# Side-chain recognition between a minibinder and a DUF3052 protein

The target was a bacterial DUF3052 domain-containing protein.

Target sequence: MTTTFKKLNYKDQKEICIINHPAEFNDEVEAMKGTTDIKTDPGKCEEIDFVLVFVKSIAEVDAVVPDIDKKLKGDGIVWFAYPKGTSKKYKVNINRDNGWQSLGKYGYEGVRAVAIDEDWSALRFRRVTFIKKMTRSFAMSDEGKNKARKS

Starting minibinder sequence: SREEREAIAYLRRVADAGGDDFPFEEALKILLAAARGEPLPVELIDLLNPEERAILLIAMRRIGKAREFRRVAVSRMSSETRREFFRLVREYLQ

All structures and binding effects described here were predicted by computation, and none was measured.

## The loop after helix 1 and the binder's central helices

The first variant, D20F, replaced Asp20, a binder loop residue that only grazed the target's Arg126, Phe130 and Lys132. It scored about level with the starting design, which remained the running best. In a shifted pose, Phe20 brushed target Val111, binder Arg13 packed against target Phe138, and binder Asp21 lost its salt bridge to target Arg126. Gain and loss may have cancelled.

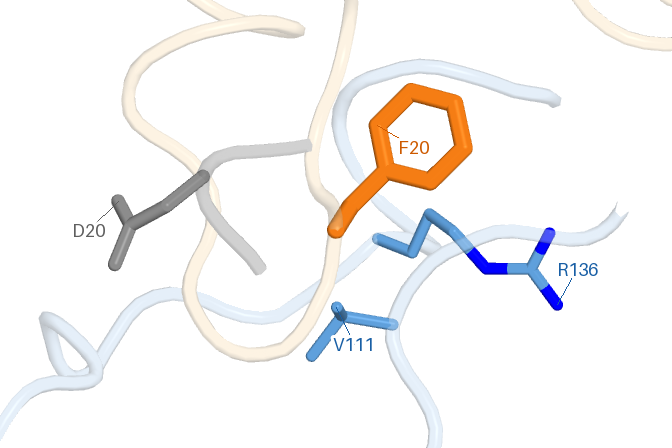
D20F near target Val111 and Arg136, with the old binder laid onto the new pose; the old side chain is gray, the new one orange and target residues blue. Dashes in these pictures mark polar contacts in a single prediction; a bond that most other predictions lack is treated as absent in the text.

G19Y+E52D changed Gly19, whose backbone hydrogen-bonded to target Arg126, and Glu52 in helix 4, which formed a salt bridge with target Arg112. The pair scored below the running best, and the binder could not be placed reliably. Lost loop flexibility or the shorter reach of aspartate could each have been responsible.

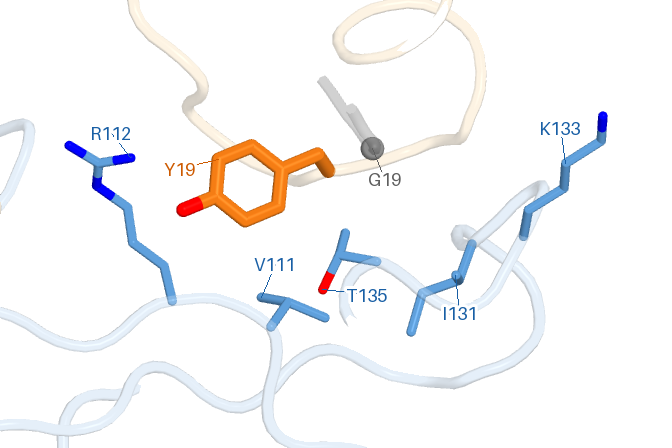
G19Y with target Val111, Arg112, Ile131, Lys133 and Thr135.

K65E reversed the charge of Lys65 in helix 5, which had no lasting contact with the target. The score was essentially unchanged. Glu65 also stayed clear of the target, which probably explained the tolerance, although the binder shifted and lost contacts at Gly19, Asp21 and Glu80.

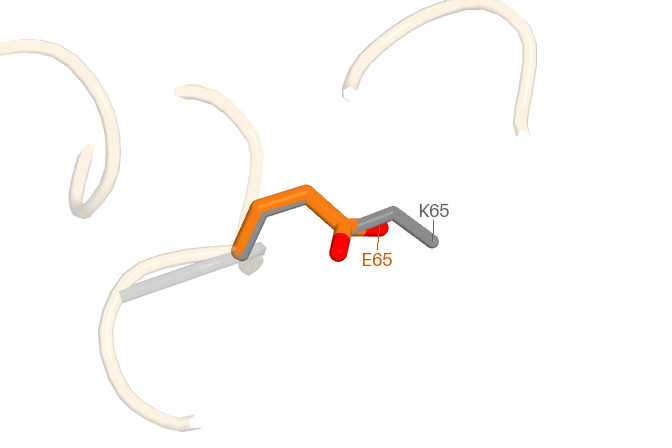
K65E, with the old binder laid onto the new pose and no target residue near enough to draw.

D21I removed a loop aspartate that packed against the target's Val111 and Arg112 and formed salt bridges with its Arg124 and Arg126. The variant scored on a par with the running best. The binder adopted a different pose, with Ile21 lightly touching target Val111, Arg112, Lys132 and Thr135. These contacts did not explain why losing the salt bridges cost so little.

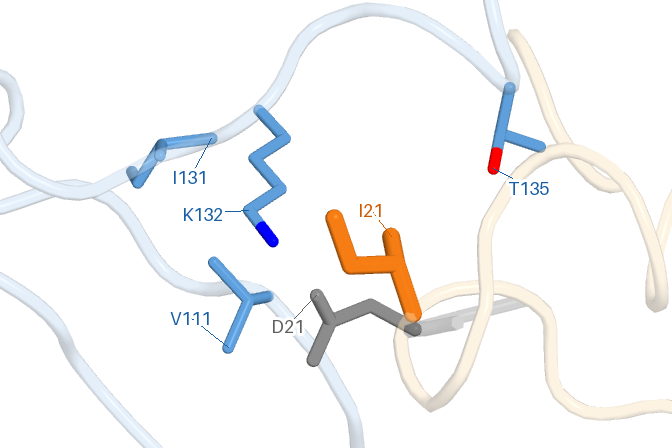
D21I near target Val111, Ile131, Lys132 and Thr135, with the old binder superposed on the new pose.

G18I+L47E altered Gly18 in helix 1, which skimmed target Lys133, and Leu47 in helix 3, which lay against target Lys6 and Lys7 and hydrogen-bonded through its backbone to target Arg112. This variant was far inferior by the score and had no dependable pose. Leucine can cover the hydrocarbon stems of lysines, a role that glutamate probably filled poorly despite its complementary charge, but neither mutation was tested alone.

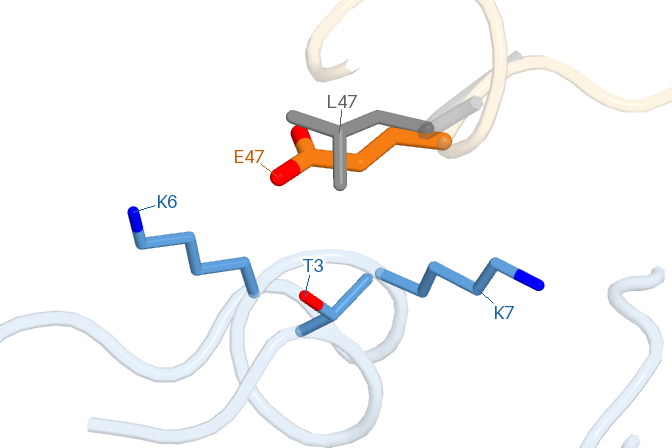
L47E near target Thr3, Lys6 and Lys7, with the variant laid onto the earlier design's pose.

In A17E+D20Y, both original residues were peripheral: Ala17 in helix 1 grazed target Lys133, Met134 and Thr135, and Asp20 grazed target Arg126, Phe130 and Lys132. The result was roughly a tie, leaving the starting design as the running best. Glu17 packed against target Lys133, and Tyr20 brushed target Val111. In an apparently even exchange, binder Gly19 and Asp21 gave up their bonds to target Arg126 for backbone pairing with target Lys133 and Val111, respectively.

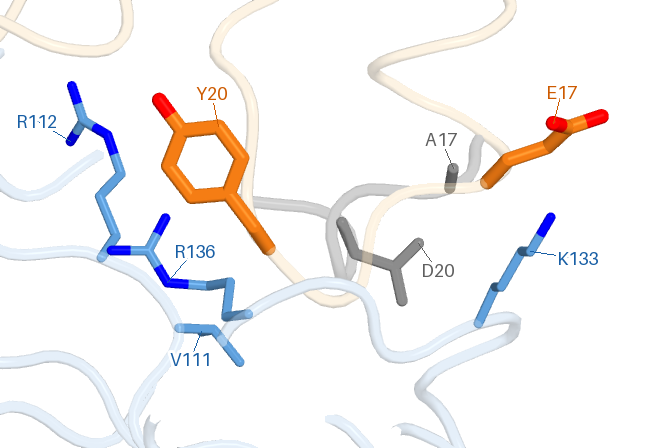
A17E+D20Y near target Val111, Arg112, Lys133 and Arg136, with the old binder laid onto the new pose.

## Helix 1 and the surrounding contacts

G18V added a branched side chain where Gly18 had scarcely reached target Lys133. It scored above the starting design and became the running best. Val18 packed against target Thr135. As the pose shifted, binder Asp21 exchanged its packing on target Arg112 for a backbone hydrogen bond, and binder Gly19 released target Arg126. Valine probably supplied a small nonpolar surface that glycine lacked.

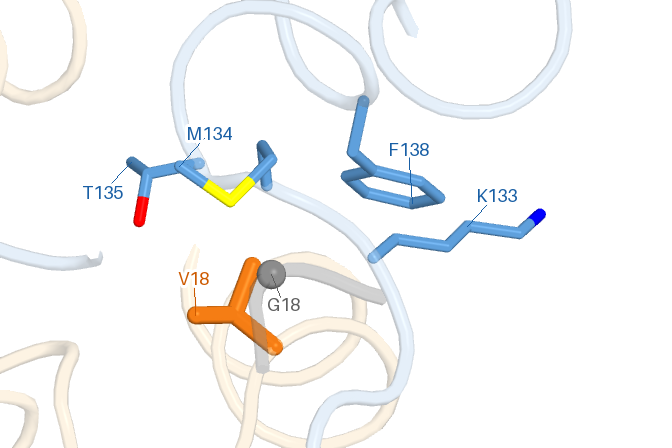
G18V near target Lys133, Met134, Thr135 and Phe138, with the old binder superposed on the new pose.

L47E+Y92R replaced Leu47, which contacted target Lys6 and Arg112, and Tyr92 in helix 6, which rested on target Ala139 and Met140. The variant scored far below the running best, and no credible pose emerged. Both variants containing Glu47 had now behaved alike, casting suspicion on that mutation, although the loss of tyrosine packing could also have mattered.

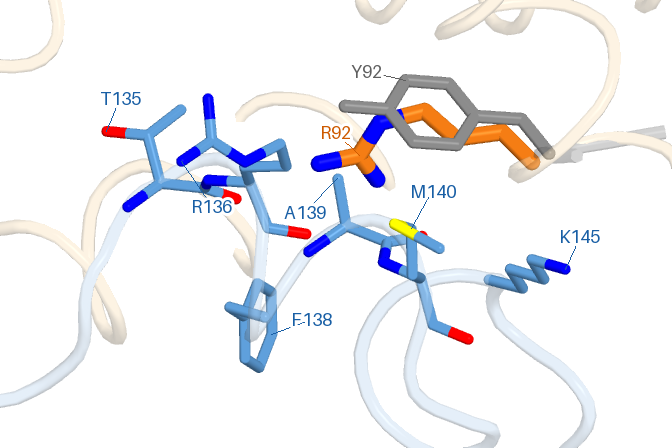
Y92R near target Phe138, Ala139 and Met140, with the variant laid onto the earlier design's pose.

V18Q exchanged the valine lying against target Thr135 for a longer, polar residue. By the score it was inferior to the running best. The pose shifted and Gln18 found no steady partner, supporting the inference that this position suited compact nonpolar packing.

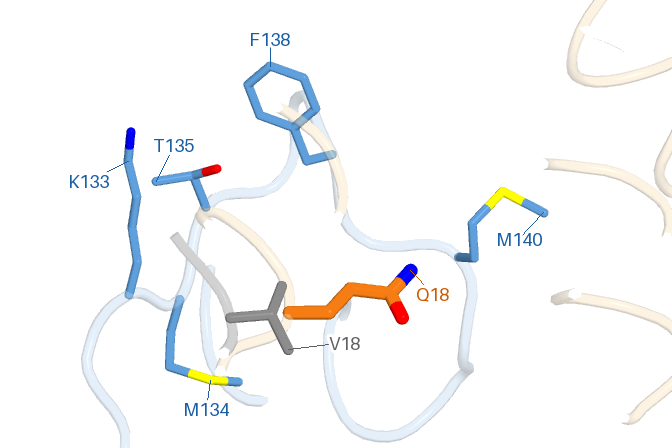
V18Q with target Lys133, Met134, Thr135, Phe138 and Met140.

Y10N shortened Tyr10 in helix 1, which made only glancing contact with target Ala139 and Gly144. It scored below the running best, even though Asn10 packed against and hydrogen-bonded to target Glu143 in a shifted pose. The contacts did not account for the decline; the aromatic ring may have supported the binder's own fold.

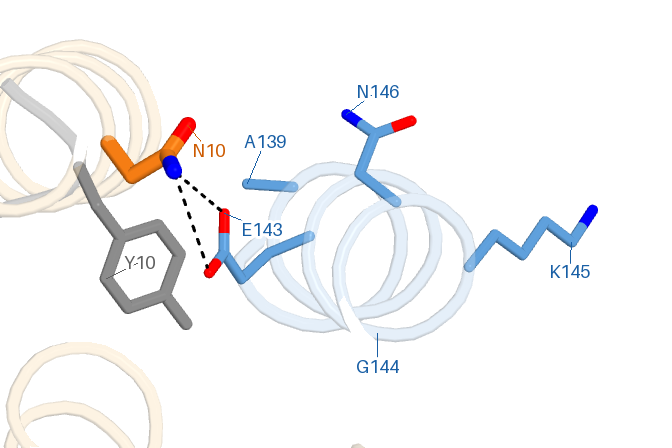
Y10N with target Ala139, Glu143, Gly144, Lys145 and Asn146.

V18G+E84R removed the valine next to target Thr135 and reversed the charge of Glu84 in helix 6, which had no persistent target contact. The combination was far inferior by the score. The binder shifted, leaving Gly18 just touching target Arg126 and Arg84 close to target Arg96. Repulsion between Arg84 and Arg96 plausibly compounded the loss of valine packing.

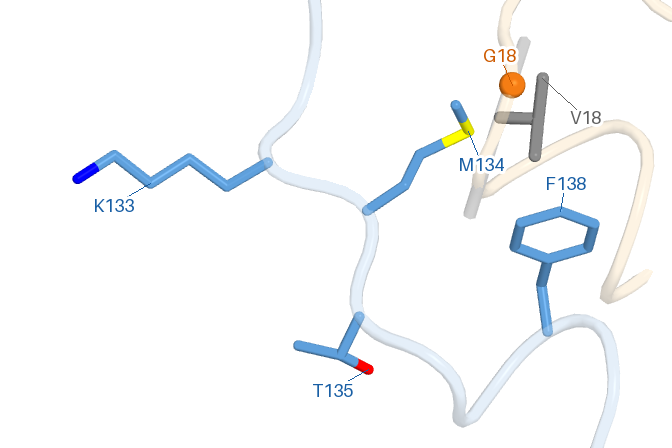
V18G with target Lys133, Met134, Thr135 and Phe138.

V14A+R62E trimmed Val14 in helix 1, which packed against target Phe138, and reversed Arg62 in helix 4, which had no regular target partner. It scored far below the running best. Neither new residue held a target contact, although the shifted pose restored packing of binder Asp21 on target Arg112 and binder Leu47 on target Lys7. The cause could have been lost hydrophobic contact, altered charge or both.

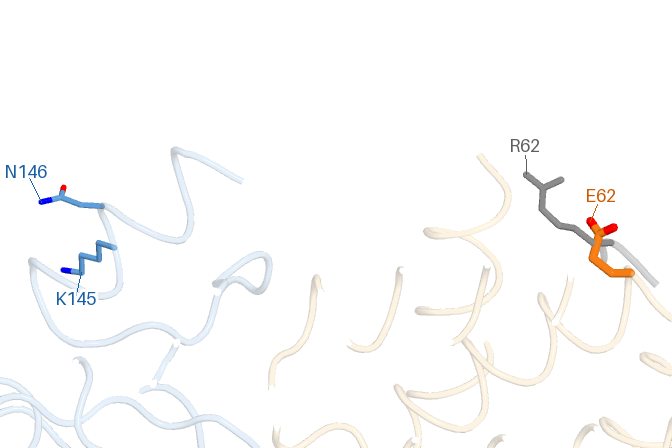
R62E with target Lys145 and Asn146.

## The target's strands and flanking segments

N49T changed a binder loop asparagine that hydrogen-bonded to the backbone of Ala113 in a target strand. This single mutation scored far below the running best, and the binder's position became uncertain. Threonine is also polar, but its shorter, branched side chain probably could not reproduce the reach and geometry of the amide.

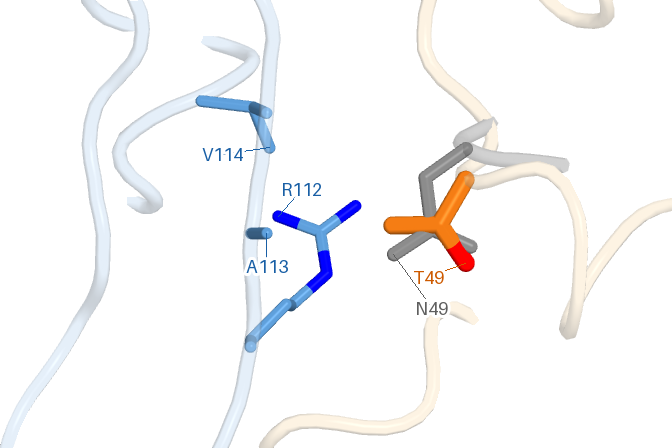
N49T near target Arg112, Ala113 and Val114, with the variant laid onto the earlier design's pose.

D16G+E91Y replaced Asp16 in helix 1, which brushed target Lys132, and Glu91 in helix 6, which leaned on target Met140. The pair was inferior by the score. Gly16 grazed target Lys133, while Tyr91 packed against target Ala148 and hydrogen-bonded to its backbone. The accompanying shift separated binder Tyr92 from target Met140. That loss, or glycine's tendency to loosen a helix, may have outweighed the new contacts.

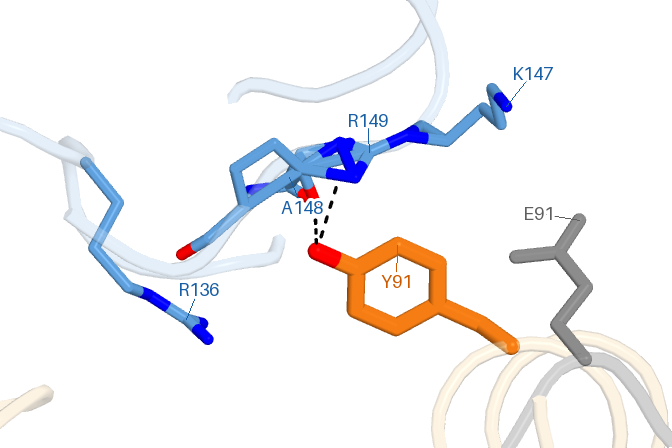
E91Y near target Arg136, Lys147, Ala148 and Arg149, with the old binder laid onto the new pose.

A17I+R62Y enlarged Ala17, which by then paired its backbone with that of target Lys133 and packed against target Phe138, and replaced the unengaged Arg62. The variant scored below the running best. In the shifted pose, Ile17 rested on target Met134 and Ala139, while Tyr62 hydrogen-bonded to target Glu143 and lay against target Lys147. These additions may not have repaid the lost backbone pairing, though the two effects could not be separated.

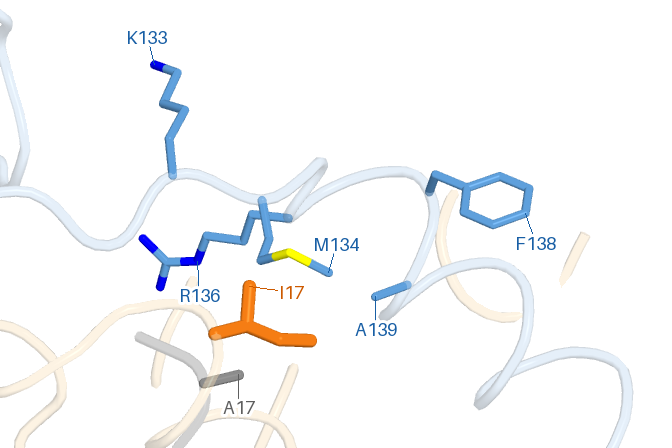
A17I with target Lys133, Met134, Arg136, Phe138 and Ala139.

D20N neutralized Asp20, which in the running best formed salt bridges with the target's strand residues Arg124 and Arg126. It was inferior by the score. Asn20 hydrogen-bonded to target Arg124 and, through its backbone, to target Asn9, while binder Val14 gained packing on target Met140. A neutral amide probably matched the arginines less well. The earlier aromatic replacements had been tolerated when Asp20 was not yet making those bridges.

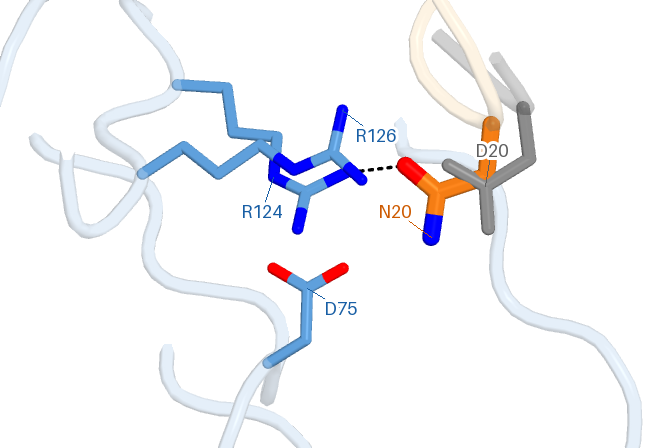
D20N with target Asp75, Arg124 and Arg126.

A54F+S78F placed phenylalanines at Ala54 in helix 4 and Ser78 in the loop before helix 6, neither of which had steadily touched the target. The variant scored above the running best, and both mutations were carried forward with G18V. Phe54 packed against target Ala139, and Phe78 against target Ala115, Asp117 and Glu118. The shift also brought binder Tyr10 to target Gly144 and Asn146, and binder Glu51 to target Thr135. The rings probably buried additional surface, but their separate contributions were unknown.

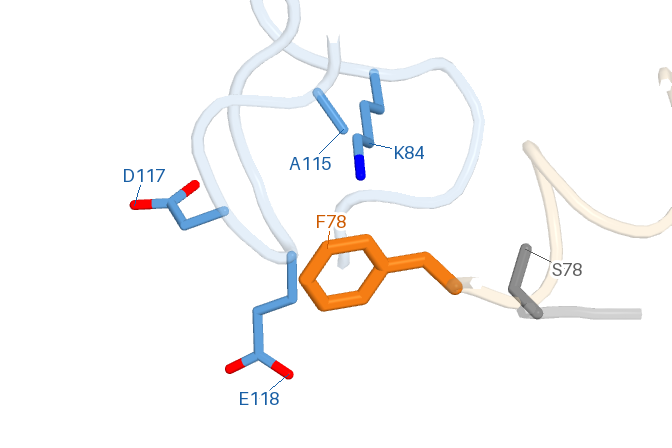
S78F with target Lys84, Ala115, Asp117 and Glu118.

R13H+T81D changed Arg13 in helix 1, which hydrogen-bonded to target Asn146, and Thr81 in helix 6, which lightly touched target Ala115. It was superior by the score and became the running best. His13 had no stable target contact, Asp81 still only grazed Ala115, and binder Tyr10 left target Gly144 and Asn146. Meanwhile, binder Asp21 gained packing on target Arg126, binder Phe78 reached target Ile116, and the backbone of binder Ser79 bonded to target Glu118. Closer seating along the strands may have helped, but neither mutation could be credited alone.

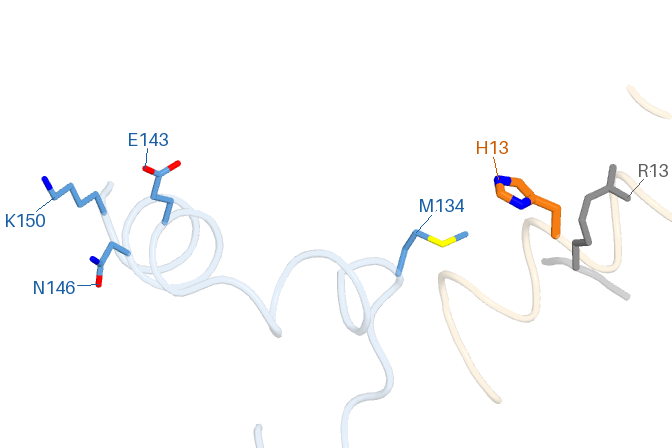
R13H with target Met134, Glu143, Asn146 and Lys150.

## The interface as a whole

The best design overall carried R13H+G18V+A54F+S78F+T81D. It scored far above the starting design, and its interface was predicted with confidence.

Final minibinder sequence: SREEREAIAYLRHVADAVGDDFPFEEALKILLAAARGEPLPVELIDLLNPEERFILLIAMRRIGKAREFRRVAVSRMFSEDRREFFRLVREYLQ

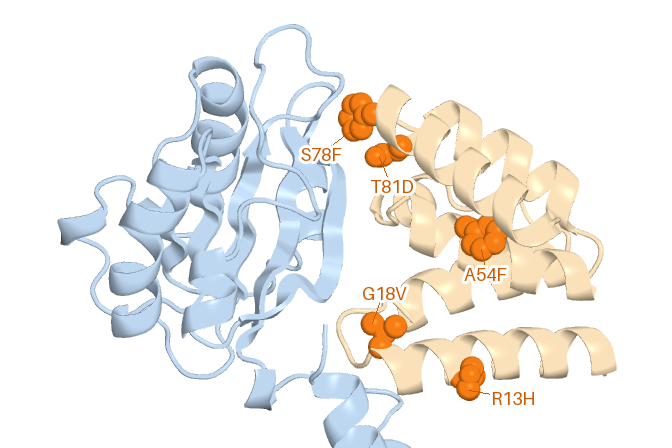
The whole final complex, with the target pale blue, the binder pale orange and side chains that differ from the start as orange spheres.

The predictions favored acidic binder residues opposite the target's arginines: Asp20 with Arg126, Asp21 with Arg124 and Arg126, Glu51 with Arg96, and Glu52 with Arg112. Support was most direct for Asp20, whereas Asp21 had been replaceable in the starting design, with a change of pose. Binder Asn49 appeared to need its amide for the backbone of target Ala113. In helix 6, Ser79 hydrogen-bonded to target Glu118, and Glu80 lay against target Lys84 and Thr86 while bonding to the backbone of target Gly85.

Around these polar contacts, the predictions favored nonpolar packing, with Leu47 against target Lys6 and Lys7 and an aromatic ring at binder position 78 across target Ala115 to Glu118. Valine was preferred to glycine or glutamine at position 18, and Phe54 was retained alongside Phe78, although neither Val18 nor Phe54 was among the final design's principal contacts.

The predictions disfavored threonine at binder position 49, asparagine at position 10 and neutralizing Asp20 once it was paired. On the weaker evidence of double mutations, they also argued against glutamate at position 47, a positive charge at position 84 near target Arg96, and shortening Val14 or Glu52.